Q: The target is a DUF86 domain-containing protein from the Parcubacteria group, and the chain used here may be only one domain of it.
Target sequence: MKQNLFMKDDRVYLEHILEAIEKIEKYIKHADDFEDFLKKDMVADAVIRELEIIGEASNNISKKFQDENPDIPWRQIIGIRNTLIHEYFGVNKNVVWETCQYDLKPLKKIVKSLLE
Starting binder sequence: MKTAKEIFEELDKKQEEEREKQREEAIKSGSKTAKYYDSEEYQAAKERARAIRRALLEALEERAKQ

Backbone model:
């Protein structure tokens, strides 16, 4: 299997994304379900911060690396934070919860495959 | 083995059921968020989230072929 030739910083940003996902996985375990998540502002805030880190780290990955991996939805991953913000109500906790439940596992697998 | 489309459709159906339940609860409780679930802003946020979900699943499927 051919490993991607990284610019030094690209591997670091991918590792940051993986670490942020792992932190979210730990944090979300403190909420039993969506109703509990709505009550636990500290858990929600921690999760949102890590999702922002994922977007920022993805944005810092070089264009060359992105062009070598065109099957990865870079624009969507970079914009993940933008789906979570409600203009009038702050954070859309419903969408944050769904992201944690359904999107992190696929994203984690993608990032791990890029680091191989 | 399920395709990315099949996985997405299963998740999307489950999520829509959860969203409708949340909308019904907001209406019942008189919450100001009840109208948000019918707003263009919420629909746009939902569609962006669905697009991300679909794109991640499709990327996983494509990488599994490699």
Every structure here is a computed model, and every verdict on binding is inferred from such models, with nothing measured. The first mutant combines L11F in the binder's helix 1 with A55L and R63K in its helix 3. How does it fare?

A: Predicted affinity falls by a wide margin, so the parent stays as it is. In the parent, Leu11 packs against target Tyr102 and Ala55 against target Pro73. Arg63 does more: it forms a salt bridge with target Asp71, hydrogen-bonds to Ser113 and lies against Ile72 and Leu114. The mutant's pose is too uncertain to show what replaces these contacts. Lys63 keeps the positive charge, so charge alone may not be enough there, but the three changes can't be separated.

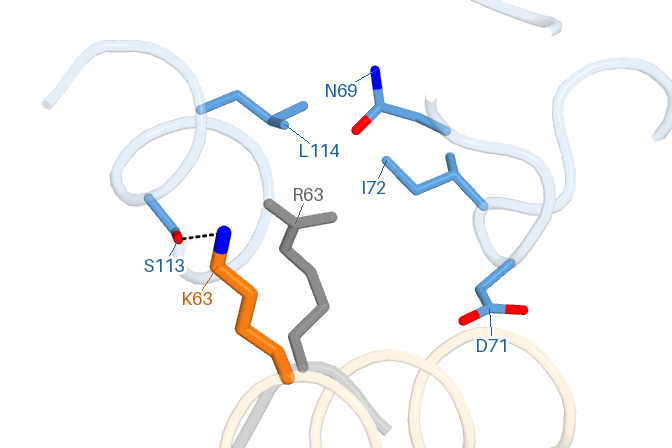
Close-up of R63K, with the old side chain in gray, the new one in orange and target residues Asn69, Asp71, Ile72, Ser113 and Leu114 in blue. In every panel, a dashed line is a polar contact in that particular model; the description keeps to bonds found in a majority of the models.

Q: The next mutant has I52Y and L56M, one helical turn apart on helix 3. What happens?

A: The pair is predicted to be harmful, and the parent is kept. Ile52 sits on target Gln76 and Ile80; Tyr52 touches both and adds Ile77 and Asp103. Leu56 packs on Ile77, Asp103 and Leu107, while Met56 gives up Asp103 but gains Pro73, Pro106 and Ile110. Elsewhere, Glu41 loses its hydrogen bond to the backbone of target Glu87, and Arg53 loses its packing on Tyr102. The contacts at the changed positions grow, so they don't explain the fall.

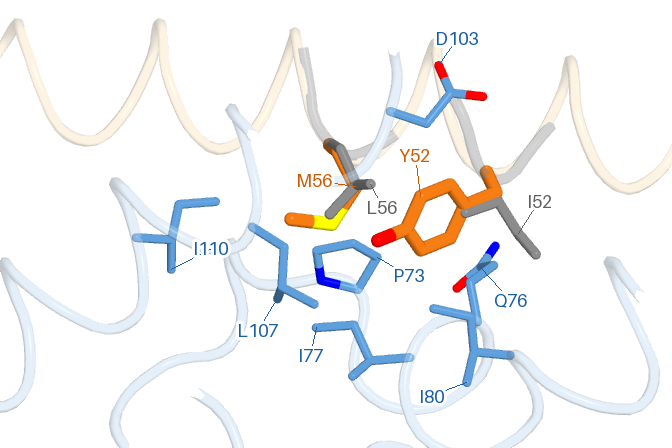
Close-up of L56M and I52Y beside target residues Pro73, Gln76, Ile77, Ile80, Asp103, Leu107 and Ile110.

Q: What about Q22E on helix 1, with I52K and R63A on helix 3?

A: Predicted affinity drops sharply, and none of the three is carried forward. In the parent, Gln22 packs on target Phe34, Ile52 on Gln76 and Ile80, and Arg63 holds its salt bridge with Asp71. The new complex has no reliable pose, so the new contacts are unknown. A plausible reason is charge: Lys52 places one beside greasy Ile80, while Ala63 removes the one that pairs with Asp71. Which change costs most is open.

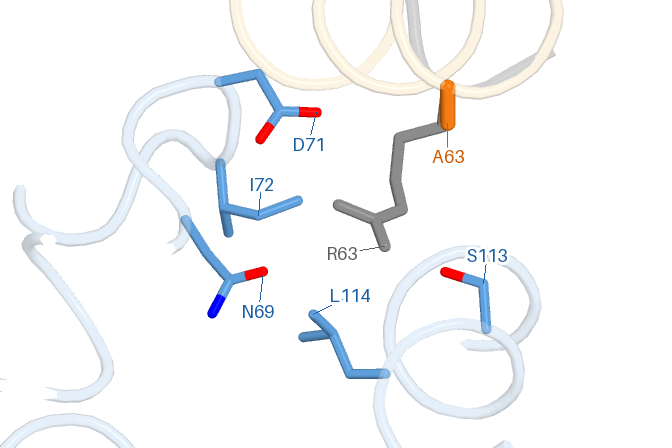
Close-up of R63A, with the variant laid onto the earlier design's pose, near target residues Asn69, Asp71, Ile72, Ser113 and Leu114.

Q: Then Q15K on helix 1, with A59N and E62Y near the end of helix 3?

A: This mutant is predicted to be strongly harmful, and the parent stands. Gln15 packs on target Glu98 and Tyr102, Ala59 on Ile72, and Glu62 on Asp71. Once more the model settles on no trustworthy arrangement, so the fate of those contacts can't be read. Asn59 may suit Ile72 poorly because it is larger and more polar than alanine, though that is only one of three changes.

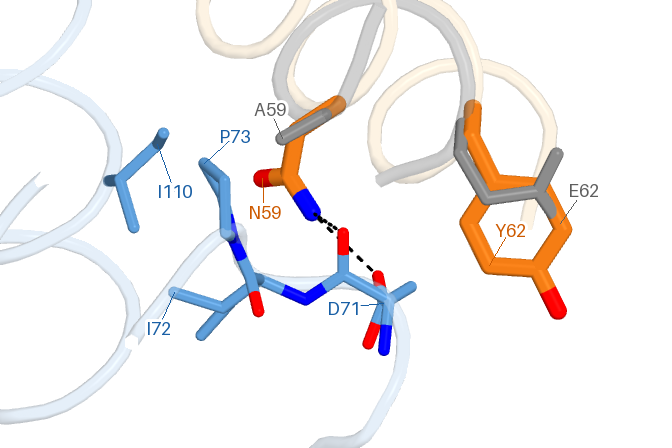
Close-up of A59N and E62Y with target residues Asp71, Ile72, Pro73 and Ile110.

Q: And K14R on helix 1, K32V on helix 2 and R63Y on helix 3?

A: Predicted affinity falls steeply, so the parent is unchanged. Position 14 only grazes target Tyr102 before and after. Lys32 has a slight contact with Phe89, which Val32 doesn't keep. The largest visible loss is at position 63, where Tyr63 retains packing on Leu114 but loses the salt bridge with Asp71, the hydrogen bond to Ser113 and the contact with Ile72. Tyrosine has no positive charge to offer Asp71, which probably contributes, although the changes came together.

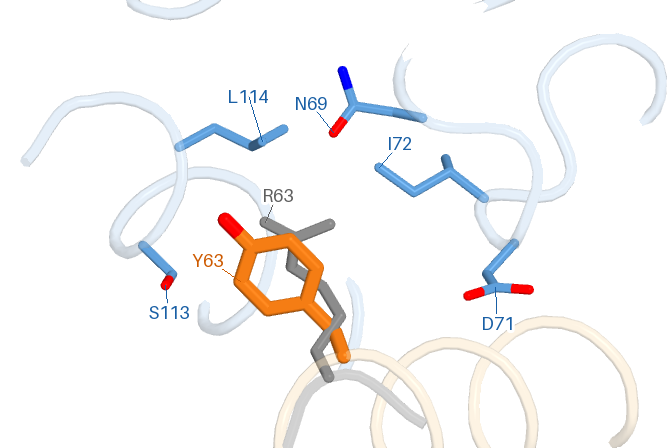
Close-up of R63Y with target residues Asn69, Asp71, Ile72, Ser113 and Leu114.

Q: A45S and L60M, both on helix 3: what do they do?

A: They are predicted to be harmful together, and the parent remains. Ala45 lightly touches target Thr83, and Ser45 gains a hydrogen bond to that residue's backbone. Leu60 packs on Pro106, Lys109 and Ile110; Met60 keeps the first two and loses Ile110. Glu41 also loses its bond to the backbone of Glu87. The lost greasy contact with Ile110 may outweigh the new hydrogen bond, but the pair can't be split.

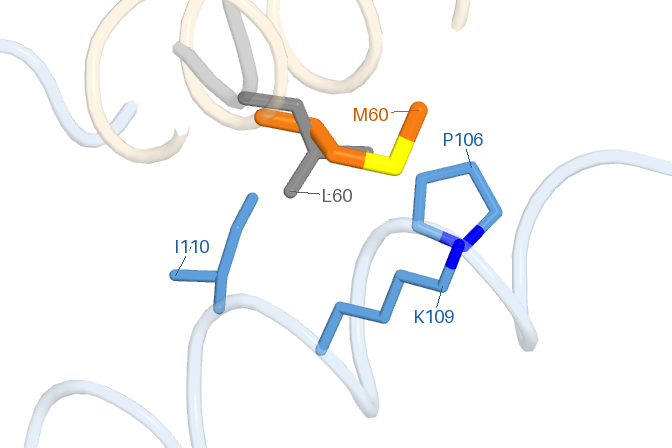
Close-up of L60M against target residues Pro106, Lys109 and Ile110.

Q: How about E25K on helix 1 with R53L on helix 3?

A: Predicted affinity falls, and the parent is kept. Glu25 lies near target Glu35, an unfavorable pairing of like charges, and Lys25 removes that clash yet makes only slight contact. Arg53 packs on Tyr102 and Asp103 and forms a salt bridge with Asp103; Leu53 keeps only packing on Asp103. Losing a positive charge beside an acid is a likely cost, and it may hide any benefit from Lys25.

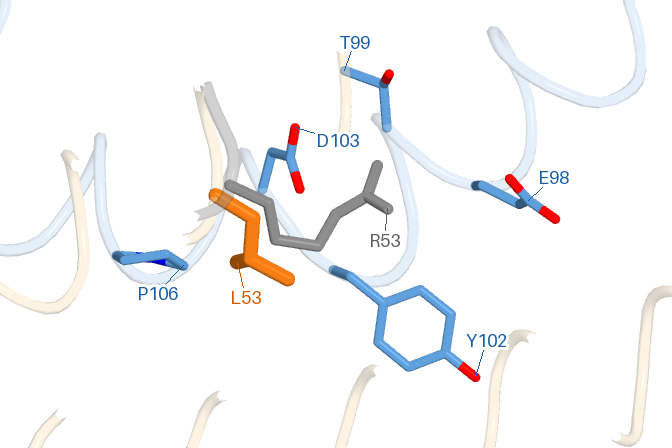
Close-up of R53L with target residues Glu98, Thr99, Tyr102, Asp103 and Pro106.

Q: Next come Y42F, A59R and R63Q, all on helix 3. What is the verdict?

A: A large fall in predicted affinity, with nothing carried forward. Tyr42 just reaches target Asn92 and Asn94, Ala59 packs on Ile72, and Arg63 makes its salt bridge with Asp71 and its hydrogen bond to Ser113. No dependable pose emerges, so the replacements' contacts are unknown. Gln63 is polar but uncharged, so it can't form that salt bridge, a probable part of the loss among three changes.

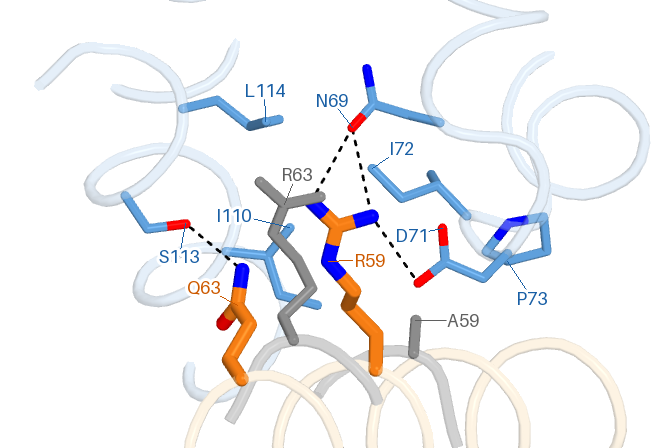
Close-up of A59R and R63Q with target residues Asn69, Asp71, Ile72, Pro73, Ile110, Ser113 and Leu114.

Q: What of R48K and R53H, again on helix 3?

A: The mutant is predicted to be harmful, so the parent holds. Lys48 packs on target Thr83 just as Arg48 does. His53 still packs on Tyr102 and Asp103, but a hydrogen bond to Asp103 replaces the salt bridge. Histidine is often uncharged near neutral pH, which may make it a weaker partner for an acid. Glu41 also loses its bond to the backbone of Glu87, so the cause isn't settled.

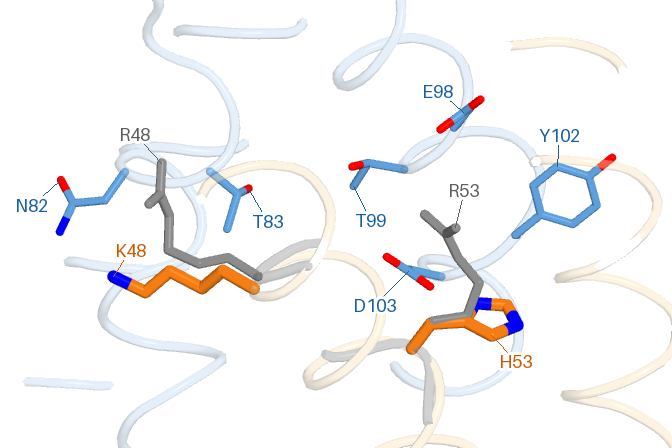
Close-up of R53H and R48K with target residues Asn82, Thr83, Glu98, Thr99, Tyr102 and Asp103.

Q: And E25M on helix 1 together with L56A and L60I on helix 3?

A: Predicted affinity falls heavily, and the parent stays. Glu25 sits near target Glu35. Leu56 packs on Ile77, Asp103 and Leu107, and Leu60 on Pro106, Lys109 and Ile110. The mutant's placement is too doubtful to trace new contacts. Ala56 is much smaller than leucine and would probably fill less of this greasy patch, but the other two changes may matter as well.

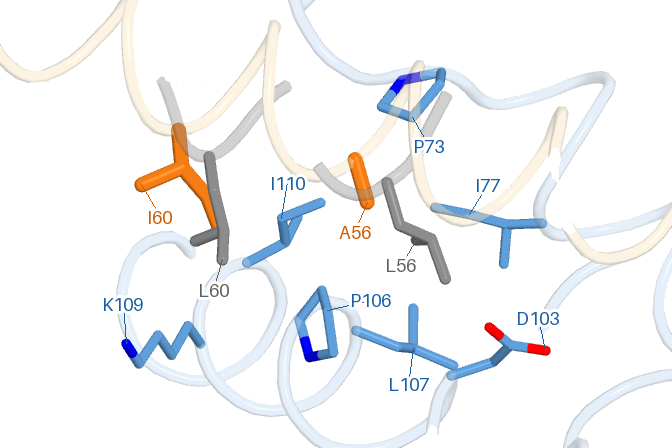
Close-up of L56A and L60I with target residues Pro73, Ile77, Asp103, Pro106, Leu107, Lys109 and Ile110.

Q: Now E41Q, at the start of helix 3, with I52F further along it?

A: Predicted affinity rises, and both changes enter the parent. Glu41 packs on target His86 and bonds to the backbone of Glu87, but its negative charge lies close to that of Glu87. Gln41 gives up these contacts and only brushes Phe89. Phe52 keeps Gln76 and Ile80 and adds Ile77. Less charge repulsion and a larger greasy surface could both help; the pair doesn't show which matters more.

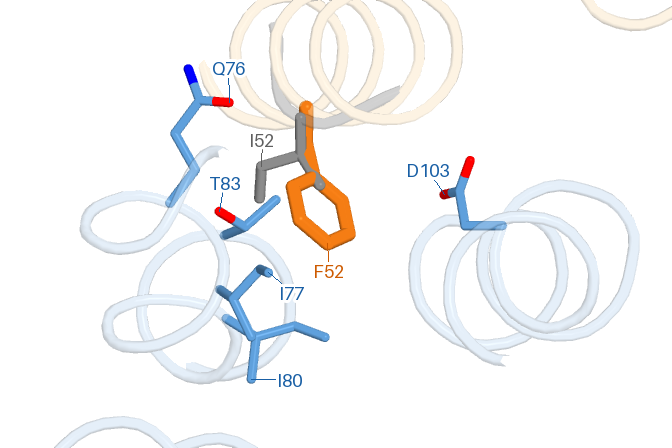
Close-up of I52F with target residues Gln76, Ile77, Ile80, Thr83 and Asp103.

Q: On that new parent, what do T33L on helix 2 and A49S on helix 3 do?

A: The pair is predicted to be helpful and is carried forward. Thr33 has no lasting contact with the target, while Leu33 lightly touches Leu38. Ala49 has slight contact with Thr83 and Val95, and Ser49 adds a touch on Glu98. Leucine's greasy side chain probably suits Leu38 better than threonine's, but these gains are small and the two changes aren't separated.

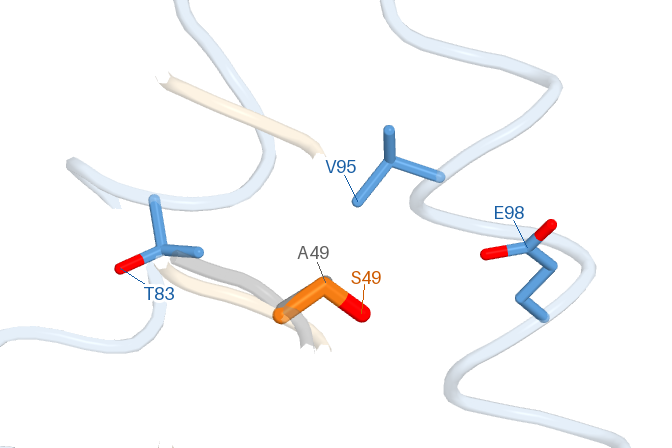
Close-up of A49S with target residues Thr83, Val95 and Glu98.

Q: With those in place, what about E18D and Q22R on helix 1, plus L57Y on helix 3?

A: Predicted affinity rises, and all three join the parent. Asp18 keeps Glu18's hydrogen bond to target Tyr102. Gln22 packs only on Phe34, whereas Arg22 also packs on Glu98, forms a salt bridge with it and hydrogen-bonds to Asn94. Leu57 barely meets Pro106; Tyr57 packs on it. Arg22's positive charge opposite Glu98 is the likeliest help, though credit belongs to the group. Arg63 loses its salt bridge with Asp71 here, so the gain has a visible cost.

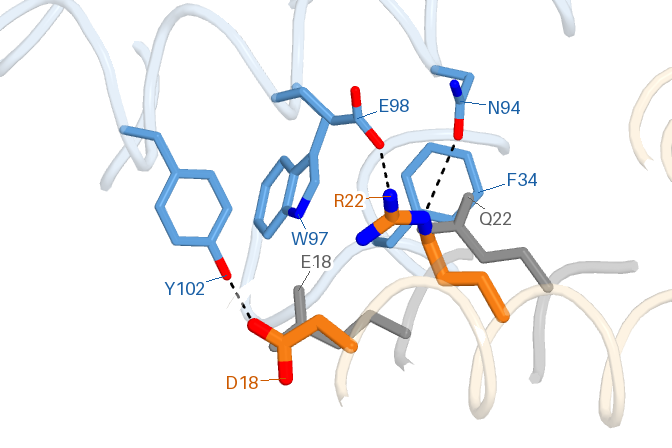
Close-up of Q22R and E18D with target residues Phe34, Asn94, Trp97, Glu98 and Tyr102.

Q: Does K14N on helix 1 with E62L on helix 3 change the picture?

A: It is predicted to be severely harmful, and the parent is kept. Asn14 grazes target Tyr102 as Lys14 does. Glu62 packs on Asp71, while Leu62 hardly meets it. Arg63 regains its salt bridge with Asp71 but loses its hydrogen bond to Ser113, and Leu33 and Ala59 lose packing on Leu38 and Ile72. These mixed shifts don't clearly explain so large a fall.

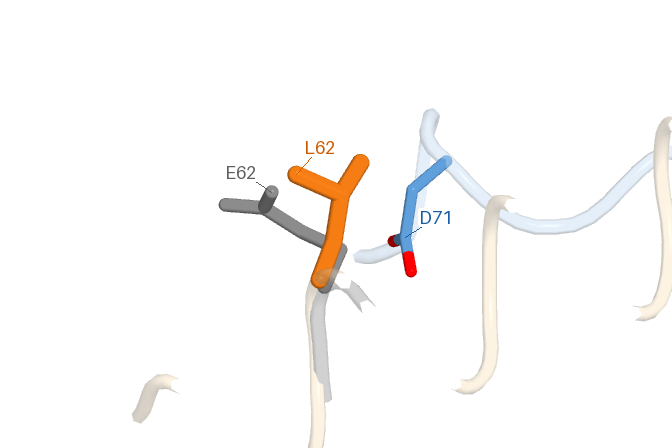
Close-up of E62L beside target residue Asp71.

Q: And L11F on helix 1 with Q41L on helix 3?

A: Predicted affinity falls far, so neither is retained. Phe11 packs on target Tyr102, as Leu11 does. Gln41 now hydrogen-bonds to His86 in the parent; Leu41 only packs on it. Losing that polar partner is a reasonable suspect, but it seems a small change for so large a drop, and L11F can't be cleared.

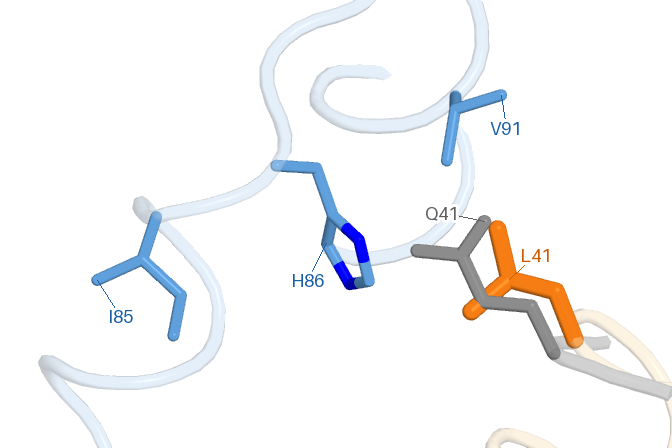
Close-up of Q41L with target residues Ile85, His86 and Val91.

Q: What about Q41D and L56I, both on helix 3?

A: The pair is predicted to be harmful, and the parent stands. Asp41 loses the hydrogen bond to target His86 and finds no stable contact. Ile56 keeps Pro106, Leu107 and Ile110 and swaps Asp103 for Pro73. Leu11 also loses its packing on Tyr102. Asp41's shorter side chain may fail to reach His86, though the share owed to Ile56 is unknown.

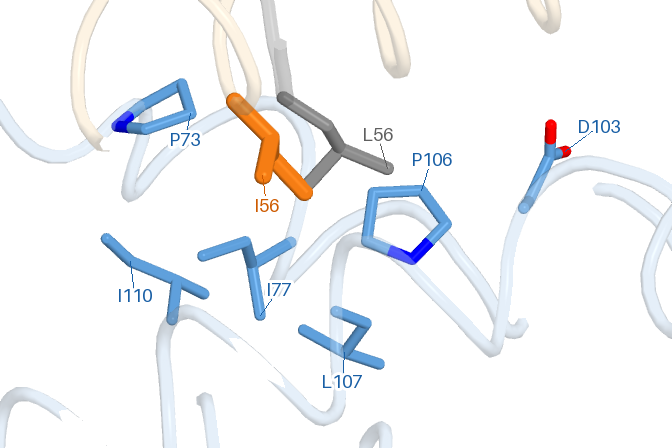
Close-up of L56I with target residues Pro73, Ile77, Asp103, Pro106, Leu107 and Ile110.

Q: Which design is the best overall, then?

A: It is the parent carrying E18D, Q22R, T33L, E41Q, A49S, I52F and L57Y, and its predicted affinity is far higher than the starting design's.
Final binder sequence: MKTAKEIFEELDKKQEEDREKRREEAIKSGSKLAKYYDSEQYQAAKERSRAFRRALYEALEERAKQ

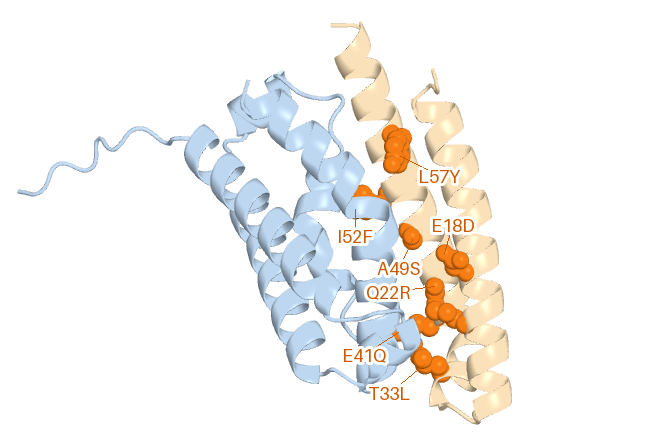
The whole final complex, with the target in pale blue, the binder in pale orange and the side chains that differ from the start as orange spheres.

Q: What does this target want from a binder?

A: The predictions favor a greasy strip on helix 3 flanked by well-placed charges. Position 52 favors phenylalanine over isoleucine against target Gln76 and Ile77, while the mutants with tyrosine or lysine there fall. Leucine is best kept at 56 and 60, facing Pro106 and Ile110: every mutant replacing either one loses, though always with other changes. Small Ala59 beside Ile72 is also worth keeping, since the mutants with asparagine or arginine fare badly.

Positive charge suits the target's acids. Arg53 pairs with Asp103, and Arg19, never changed, pairs with Glu98, as does Arg22. Arg63 should stay: mutants with lysine, alanine, tyrosine or glutamine all fall far, even though its final contacts are with Asn69, Ser113 and Leu114 rather than a salt bridge to Asp71. At 41, neutral, polar glutamine by His86 looks better than glutamate, leucine or aspartate. Leu33 and Tyr57 add greasy or aromatic contact at the edges.

What to avoid is trimming the greasy strip, placing a charge within it, or removing the arginines that face acids. Because every mutant combined changes, these are leanings for each position, not isolated effects.